# Refining a minibinder against a BFD-like [2Fe-2S]-binding domain

The target is a bacterial BFD-like [2Fe-2S]-binding domain-containing protein.

Target sequence: MGDDSQTRPDDIICDCSGTTRAKIESLFEQGIIDIDTISRKTGAVSGCGSCEWDIEALLDELVQRLS

Starting minibinder: KKSKSKEEAEEIVTKIIKSVIQSLKSSGGDGGLDSAIEEVIEEYKDELIESGLIEDVIERLEKQAERMKNSKNPTLKQILKILVKLLKKILKEQ

The predicted pose of the binder on its target:
Amino acid sequence: MGDDSQTRPDDIICDCSGTTRAKIESLFEQGIIDIDTISRKTGAVSGCGSCEWDIEALLDELVQRLS
Amino acid sequence: KKSKSKEEAEEIVTKIIKSVIQSLKSSGGDGGLDSAIEEVIEEYKDELIESGLIEDVIERLEKQAERMKNSKNPTLKQILKILVKLLKKILKEQ
Repeated sequence: MGDDSQTRPDDIICDCSGTTRAKIESLFEQGIIDIDTISRKTGAVSGCGSCEWDIEALLDELVQRLS
Repeated sequence: KKSKSKEEAEEIVTKIIKSVIQSLKSSGGDGGLDSAIEEVIEEYKDELIESGLIEDVIERLEKQAERMKNSKNPTLKQILKILVKLLKKILKEQ
């Protein structure tokens, strides 16, 4: 077993805002999947622009778990 | 001047998506996206009609789907498209 967990809740997904994977997952569970709304609630994306791809990848992962 | 209606539409969209996510978790995906979303839309149909915000909800969902045009998540895009389709059907019934 090389690597243990693919989900690391405390991992920072956006260094500019300090937004964690756990924060994005919490918003997802609340029904918040819109990148603009996530940006308003967390400050993500507004500072560095590249976080959008990482957040979209996380949203893809979360939805993949449902289907 | 319509800032209240935008907030109300955002709240409705959030509730609907939360319900879809919970429905998909319960079914494990076996019932199909169409069935899960139809059930949720029927649950919220009366609230949507009474609110008068169906057009605002559609617009918000279309903007979300447009922002995902480069997304690799076909399932999330499908959810938004199905929601828009069903809401437009309700709007036509008016």

All structures and binding effects described here are computed, and none has been measured.

## Variant 1: I17R, K25R, G29Q

In the starting design, our first baseline, binder I17 rests against target G31 and I33. Binder K25 pairs with target E29 and touches L66, which binder G29 only grazes. Carrying these edits, the complex is predicted to be far less stable. No reliable pose emerges. Placing arginine's charge on a nonpolar patch is one plausible cause.

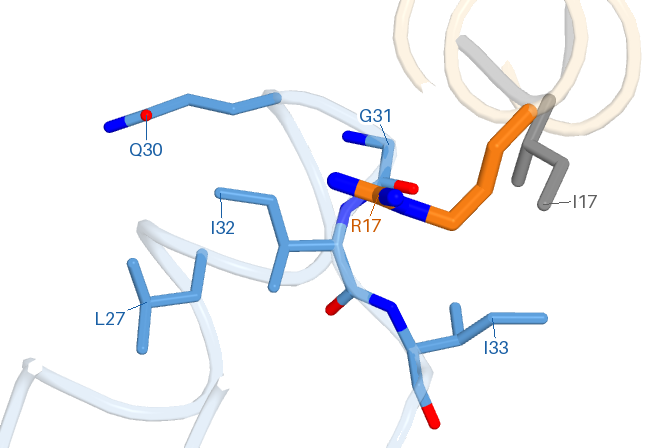
I17R overlaid on the earlier pose near target G31 and I33, with the old side chain gray, the new one orange and target residues blue. In every panel, a dashed line is a polar contact in that particular model; the discussion ignores those that don't recur across predictions.

## Variant 2: E10Y, G28I, Q64F

Binder E10 forms a salt bridge with target R40, G28 brushes target L66, and Q64 lies against target D34. Applied to the baseline, the edits are predicted to disfavor binding. Y10 hydrogen-bonds to target D34 and T37, F64 meets target I33 and D34, and I28 finds no lasting partner. Setting an aromatic ring beside an acid may offset the added contacts.

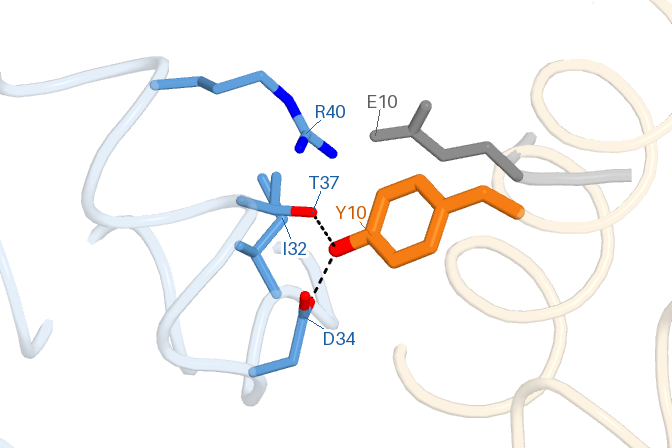
E10Y with target D34, T37 and R40.

## Variant 3: R60K, R67E, L76G

Binder R60 sits near the like-charged target R40, R67 pairs with target D36, and L76 contacts target I33 and V63. No effect on affinity is expected. E67 now faces target acids D34 and D36, K60 remains near target R40, and G76 loses most contact. New hydrogen bonds to target D34 and D60 may compensate. The baseline stays.

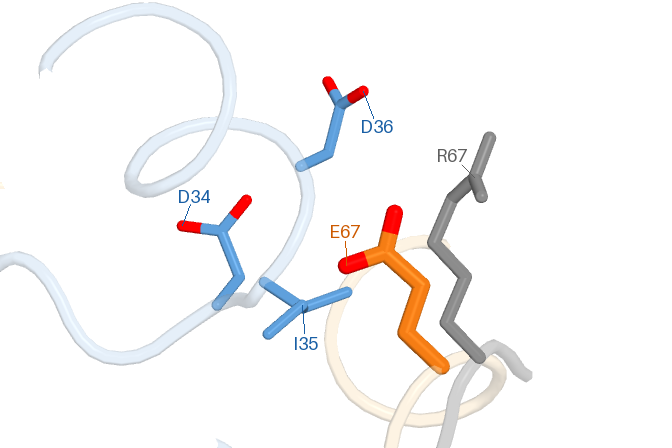
R67E with target D34, I35 and D36.

## Variant 4: T14I, S71R, L80Y

Binder T14 touches target G31, S71 hydrogen-bonds to target D60, and L80 skims target I33. The computed binding call is a gain, making this the baseline. I14 reaches target I32 as well as G31, Y80 settles against target I33, and R71 just brushes target W53. Fuller coverage of this nonpolar loop probably helps, though no edit is tested alone.

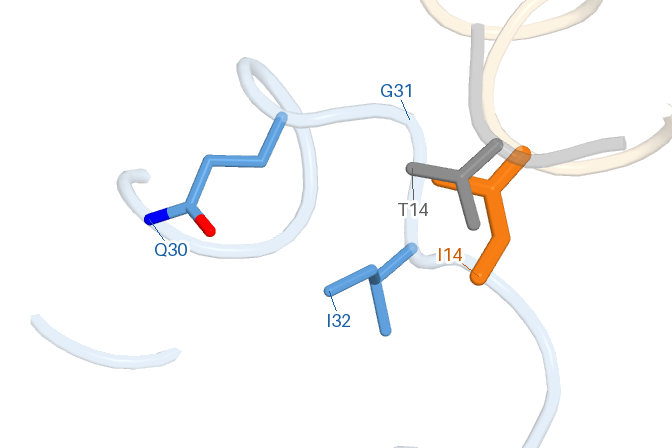
T14I with target Q30, G31 and I32.

## Variant 5: T75N, Q78R, K88R

Binder T75 touches target V63 and Q64, and its backbone hydrogen-bonds to target D60. Binder Q78 and K88 have no steady partners. The modelled complex appears more stable, so all three edits carry forward. N75 adds hydrogen bonds to target D60 and Q64, while neither arginine engages. An amide can both donate and accept hydrogen bonds, which may suit this polar spot.

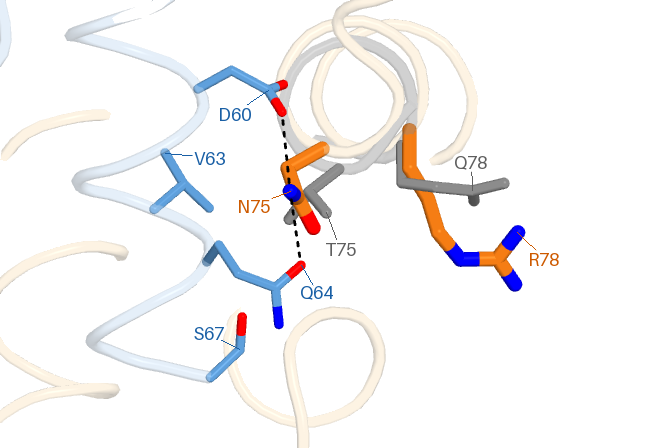
T75N and Q78R with target D60, V63 and Q64.

## Variant 6: I21A, I79T, Y80P

Binder I21 leans on target F28 and I79 on target V63, while Y80 now only skims target I33 and D34. These edits are predicted to strongly disfavor binding. The binder can no longer be placed with confidence. Two hydrophobic contacts shrink and proline may disrupt the fourth helix, so both packing and fold could suffer.

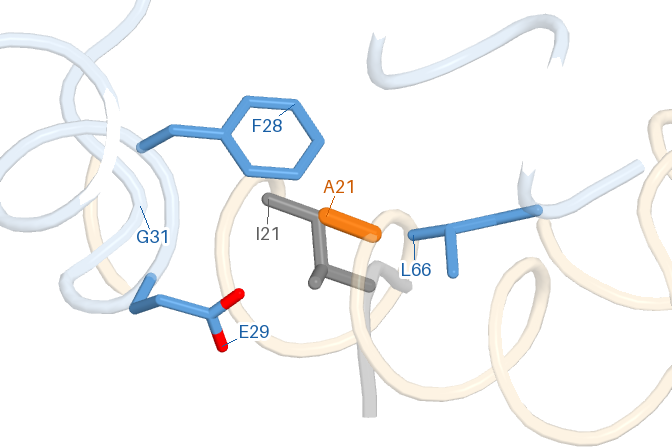
I21A overlaid on the earlier pose near target F28 and L66.

## Variant 7: K2P, K72G, K77A

None of these binder lysines holds a steady target contact. The expected effect on affinity is beneficial, and this becomes the baseline. P2 merely grazes target R40, while G72 and A77 make no lasting contact. Elsewhere, binder E11 gains a salt bridge to target K41, and binder R67 gains one to target E56. Any benefit seems indirect, perhaps through loop shape.

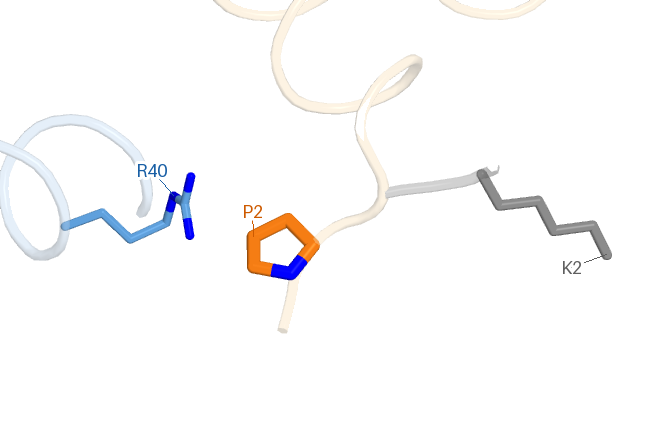
K2P near target R40, with the old binder overlaid on the new pose.

## Variant 8: E39R, E43S, R60F

Binder E39 and E43 do not engage the target, while R60 now pairs with target D34. The predicted binding call is no change, and the baseline stands. F60 lies against target D34, and the other two positions stay unengaged. Both the salt bridge at binder position 60 and that from binder E11 disappear, suggesting neither is essential.

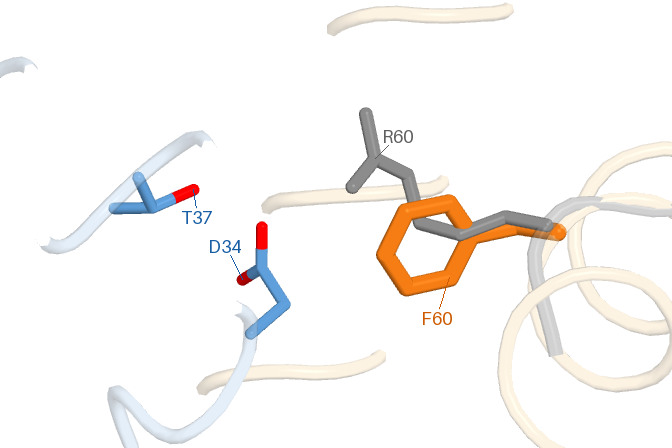
R60F with target D34 and T37.

## Variant 9: Q64E, R71M, Y80L

Binder Q64 touches target D34, and Y80 touches target I33. Binder R71 now bridges target E52 and E56 while lying against W53. With these edits, the modelled complex appears far less stable. M71 and L80 keep their packing, but methionine cannot form salt bridges, and E64 sits near target E56. The added negative charge probably suits this acidic surface poorly.

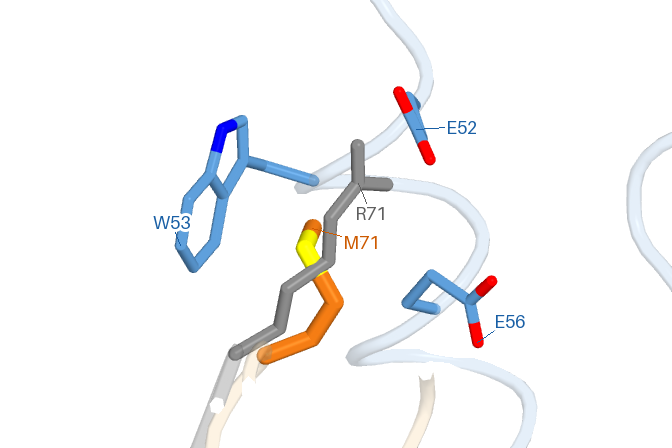
R71M with target E52, W53 and E56.

## Variant 10: R60K, Q64H, L76N

Binder R60 and Q64 both meet target D34, while L76 rests on target L59 and D60. The edits are predicted to weigh heavily against binding. K60 disengages, H64 keeps its contact, and N76 retains only a backbone hydrogen bond to target D60. Lost packing may contribute, although glycine at position 76 was tolerated on the starting design.

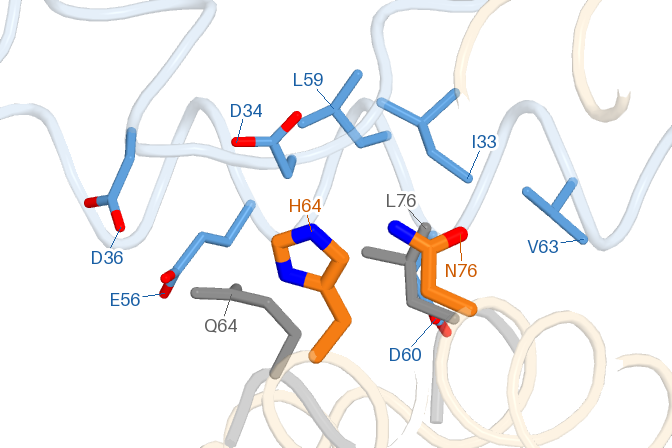
L76N and Q64H with target D34, L59 and D60.

## Variant 11: E10R, R60E, R67I

Binder E10 engages target T37 and R40, R60 pairs with target D34, and R67 bridges target D36, E52 and E56. The expected effect on affinity is severely detrimental. R10 finds target D36, but E60 disengages and I67 scarcely reaches target E56. One new ion pair apparently cannot replace this network.

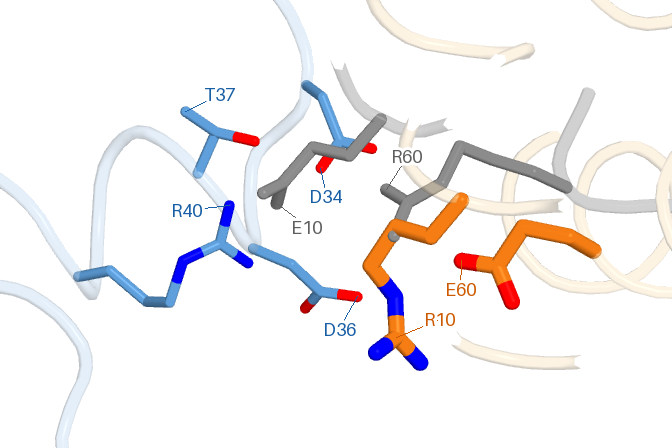
E10R and R60E with target D34, D36, T37 and R40.

## Variant 12: I17N, K18A, N73F

Binder I17 covers target G31 and I33, K18 touches target Q30, and N73 meets target E56 and D60. The computed binding call is a loss. F73 spreads onto target W53 and A57, while A18 keeps only glancing contacts. N17 retains its neighbors, but a polar amide probably suits them less well than isoleucine.

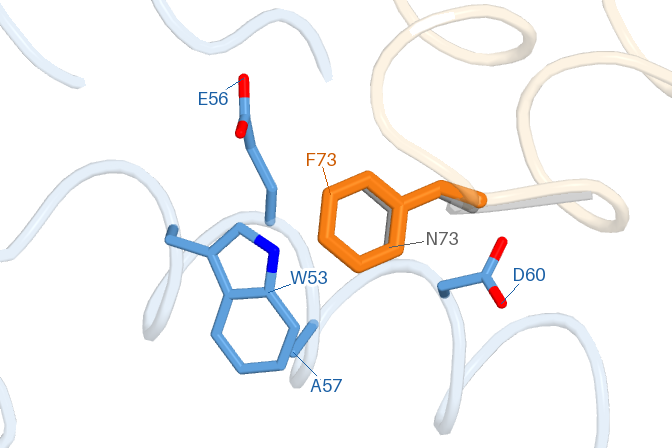
N73F with target W53, E56, A57 and D60.

## Variant 13: E10N, L33I, R60L

Binder E10 engages target T37 and R40, L33 lies on target V63 and S67, and R60 pairs with target D34. The edited complex is predicted to be about as stable as the baseline, which stays. N10 keeps a hydrogen bond to target T37, binder I33 loosens, and L60 disengages. The lost salt bridges seem dispensable, or are offset by new packing on target V63 and L66.

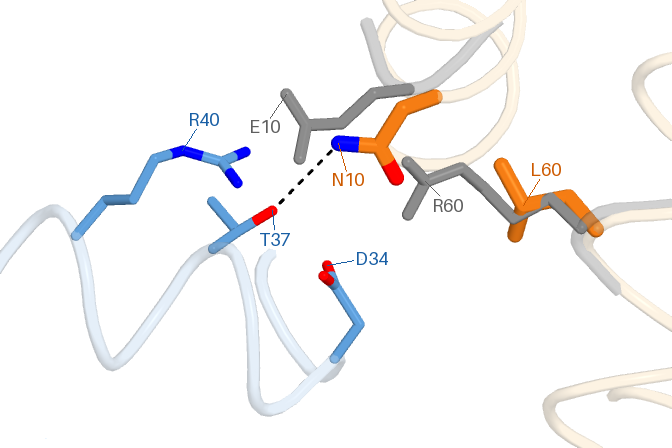
E10N and R60L with target D34, T37 and R40.

## Variant 14: I17A, R67V, Y80L

Binder I17 and Y80 both contact target I33, and R67 bridges three target acids. Applied to the baseline, the edits disfavor binding in the prediction. A17 still touches target G31 and I33, but L80 and V67 barely reach the target. Reduced hydrophobic bulk and lost charge pairing could both contribute.

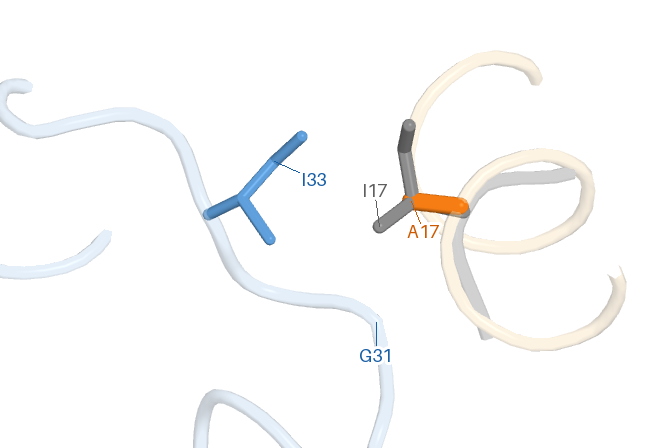
I17A with target G31 and I33.

## Variant 15: K18A, L33F, N73S

Binder K18 touches target Q30, L33 meets target V63 and S67, and N73 meets target E56 and D60. The expected effect on affinity is detrimental. A18 and F33 keep their partners, while S73 loses target E56. These modest contact changes do not clearly explain the result.

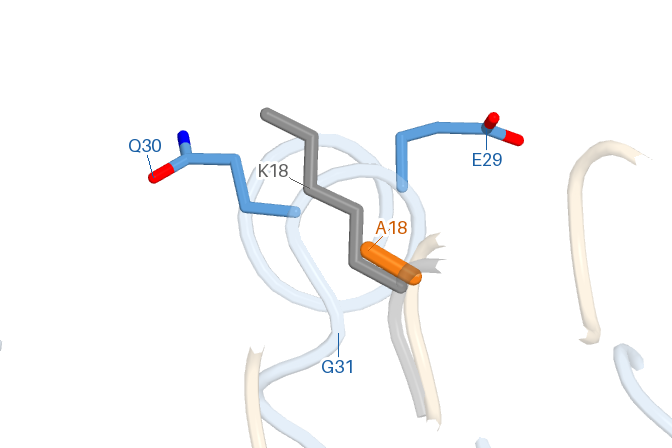
K18A with target E29, Q30 and G31.

## Variant 16: I21M, K25E, Q64R

Binder I21 rests on target F28, K25 pairs with target E29, and Q64 touches target D34. The predicted binding call is a large loss. No dependable pose remains to inspect. Reversing the charge opposite target E29 could turn attraction into repulsion, though the other edits may share the cost.

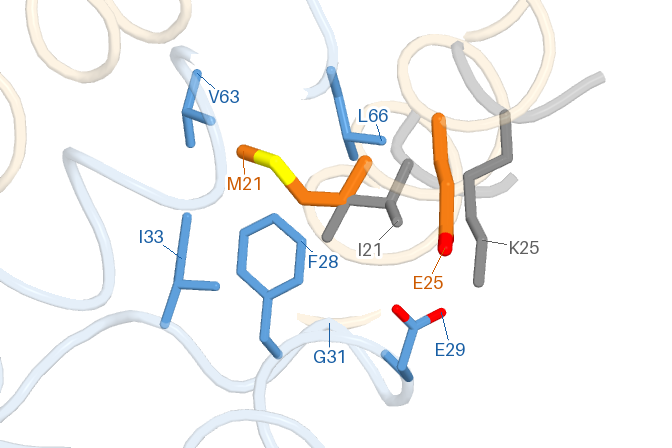
I21M and K25E overlaid on the earlier pose near target F28, E29 and L66.

## Variant 17: K18E, I21L, L76Q

Binder K18 contacts target Q30, I21 contacts target F28, and L76 contacts target L59 and D60. Carrying these edits, the modelled complex appears much less stable. Those contacts survive, L21 adds target L66, and Q76 hydrogen-bonds to the backbone of target E56. Contacts alone do not explain the drop, but more negative charge near an acidic target may matter.

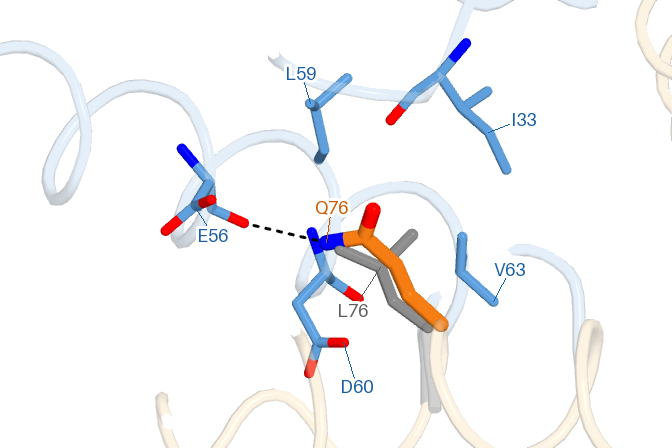
L76Q with target E56, L59 and D60.

## Variant 18: I21L, N73K, Y80N

Binder I21 meets target F28, N73 meets target E56 and D60, and Y80 meets target I33. The edits are predicted to disfavor binding. L21 again adds target L66 and K73 adds target A57, but forms no salt bridge. N80 hardly reaches target I33, so losing the ring may outweigh those additions.

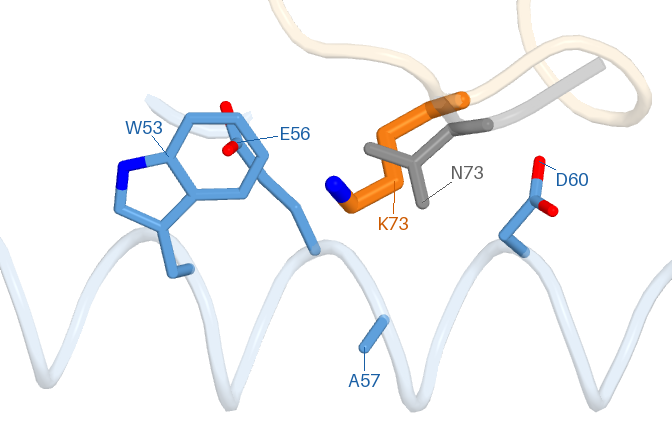
N73K with target E56, A57 and D60.

## What the target favors

The best design is variant 7, which also carries the edits of variants 4 and 5 and is predicted to bind far better than the start.

Final sequence: KPSKSKEEAEEIVIKIIKSVIQSLKSSGGDGGLDSAIEEVIEEYKDELIESGLIEDVIERLEKQAERMKNRGNPNLARIYKILVKLLRKILKEQ

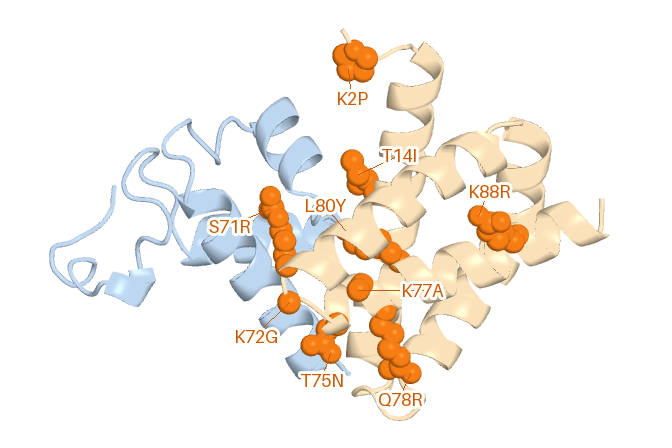
The final complex, with the target pale blue, the binder pale orange and side chains that differ from the start as orange spheres.

Edits came in threes, so preferences at single positions remain inferences. The predictions favor hydrophobic binder residues I14, I17, I21 and Y80 over target F28 and the G31–I33 loop, with binder L33, L76 and I79 covering target L59 and V63. Around this packing, they favor binder R67 and R71 facing target D36, E52 and E56, and binder K25 opposite target E29. Asparagine at binder positions 73 and 75 suits the area around target D60. Binder position 60 is more forgiving, and position 10 appears to accept glutamate or asparagine.

The predictions generally argue against shrinking the hydrophobic contacts or making them polar, adding acids near the target's acidic patches, and putting proline within the fourth helix.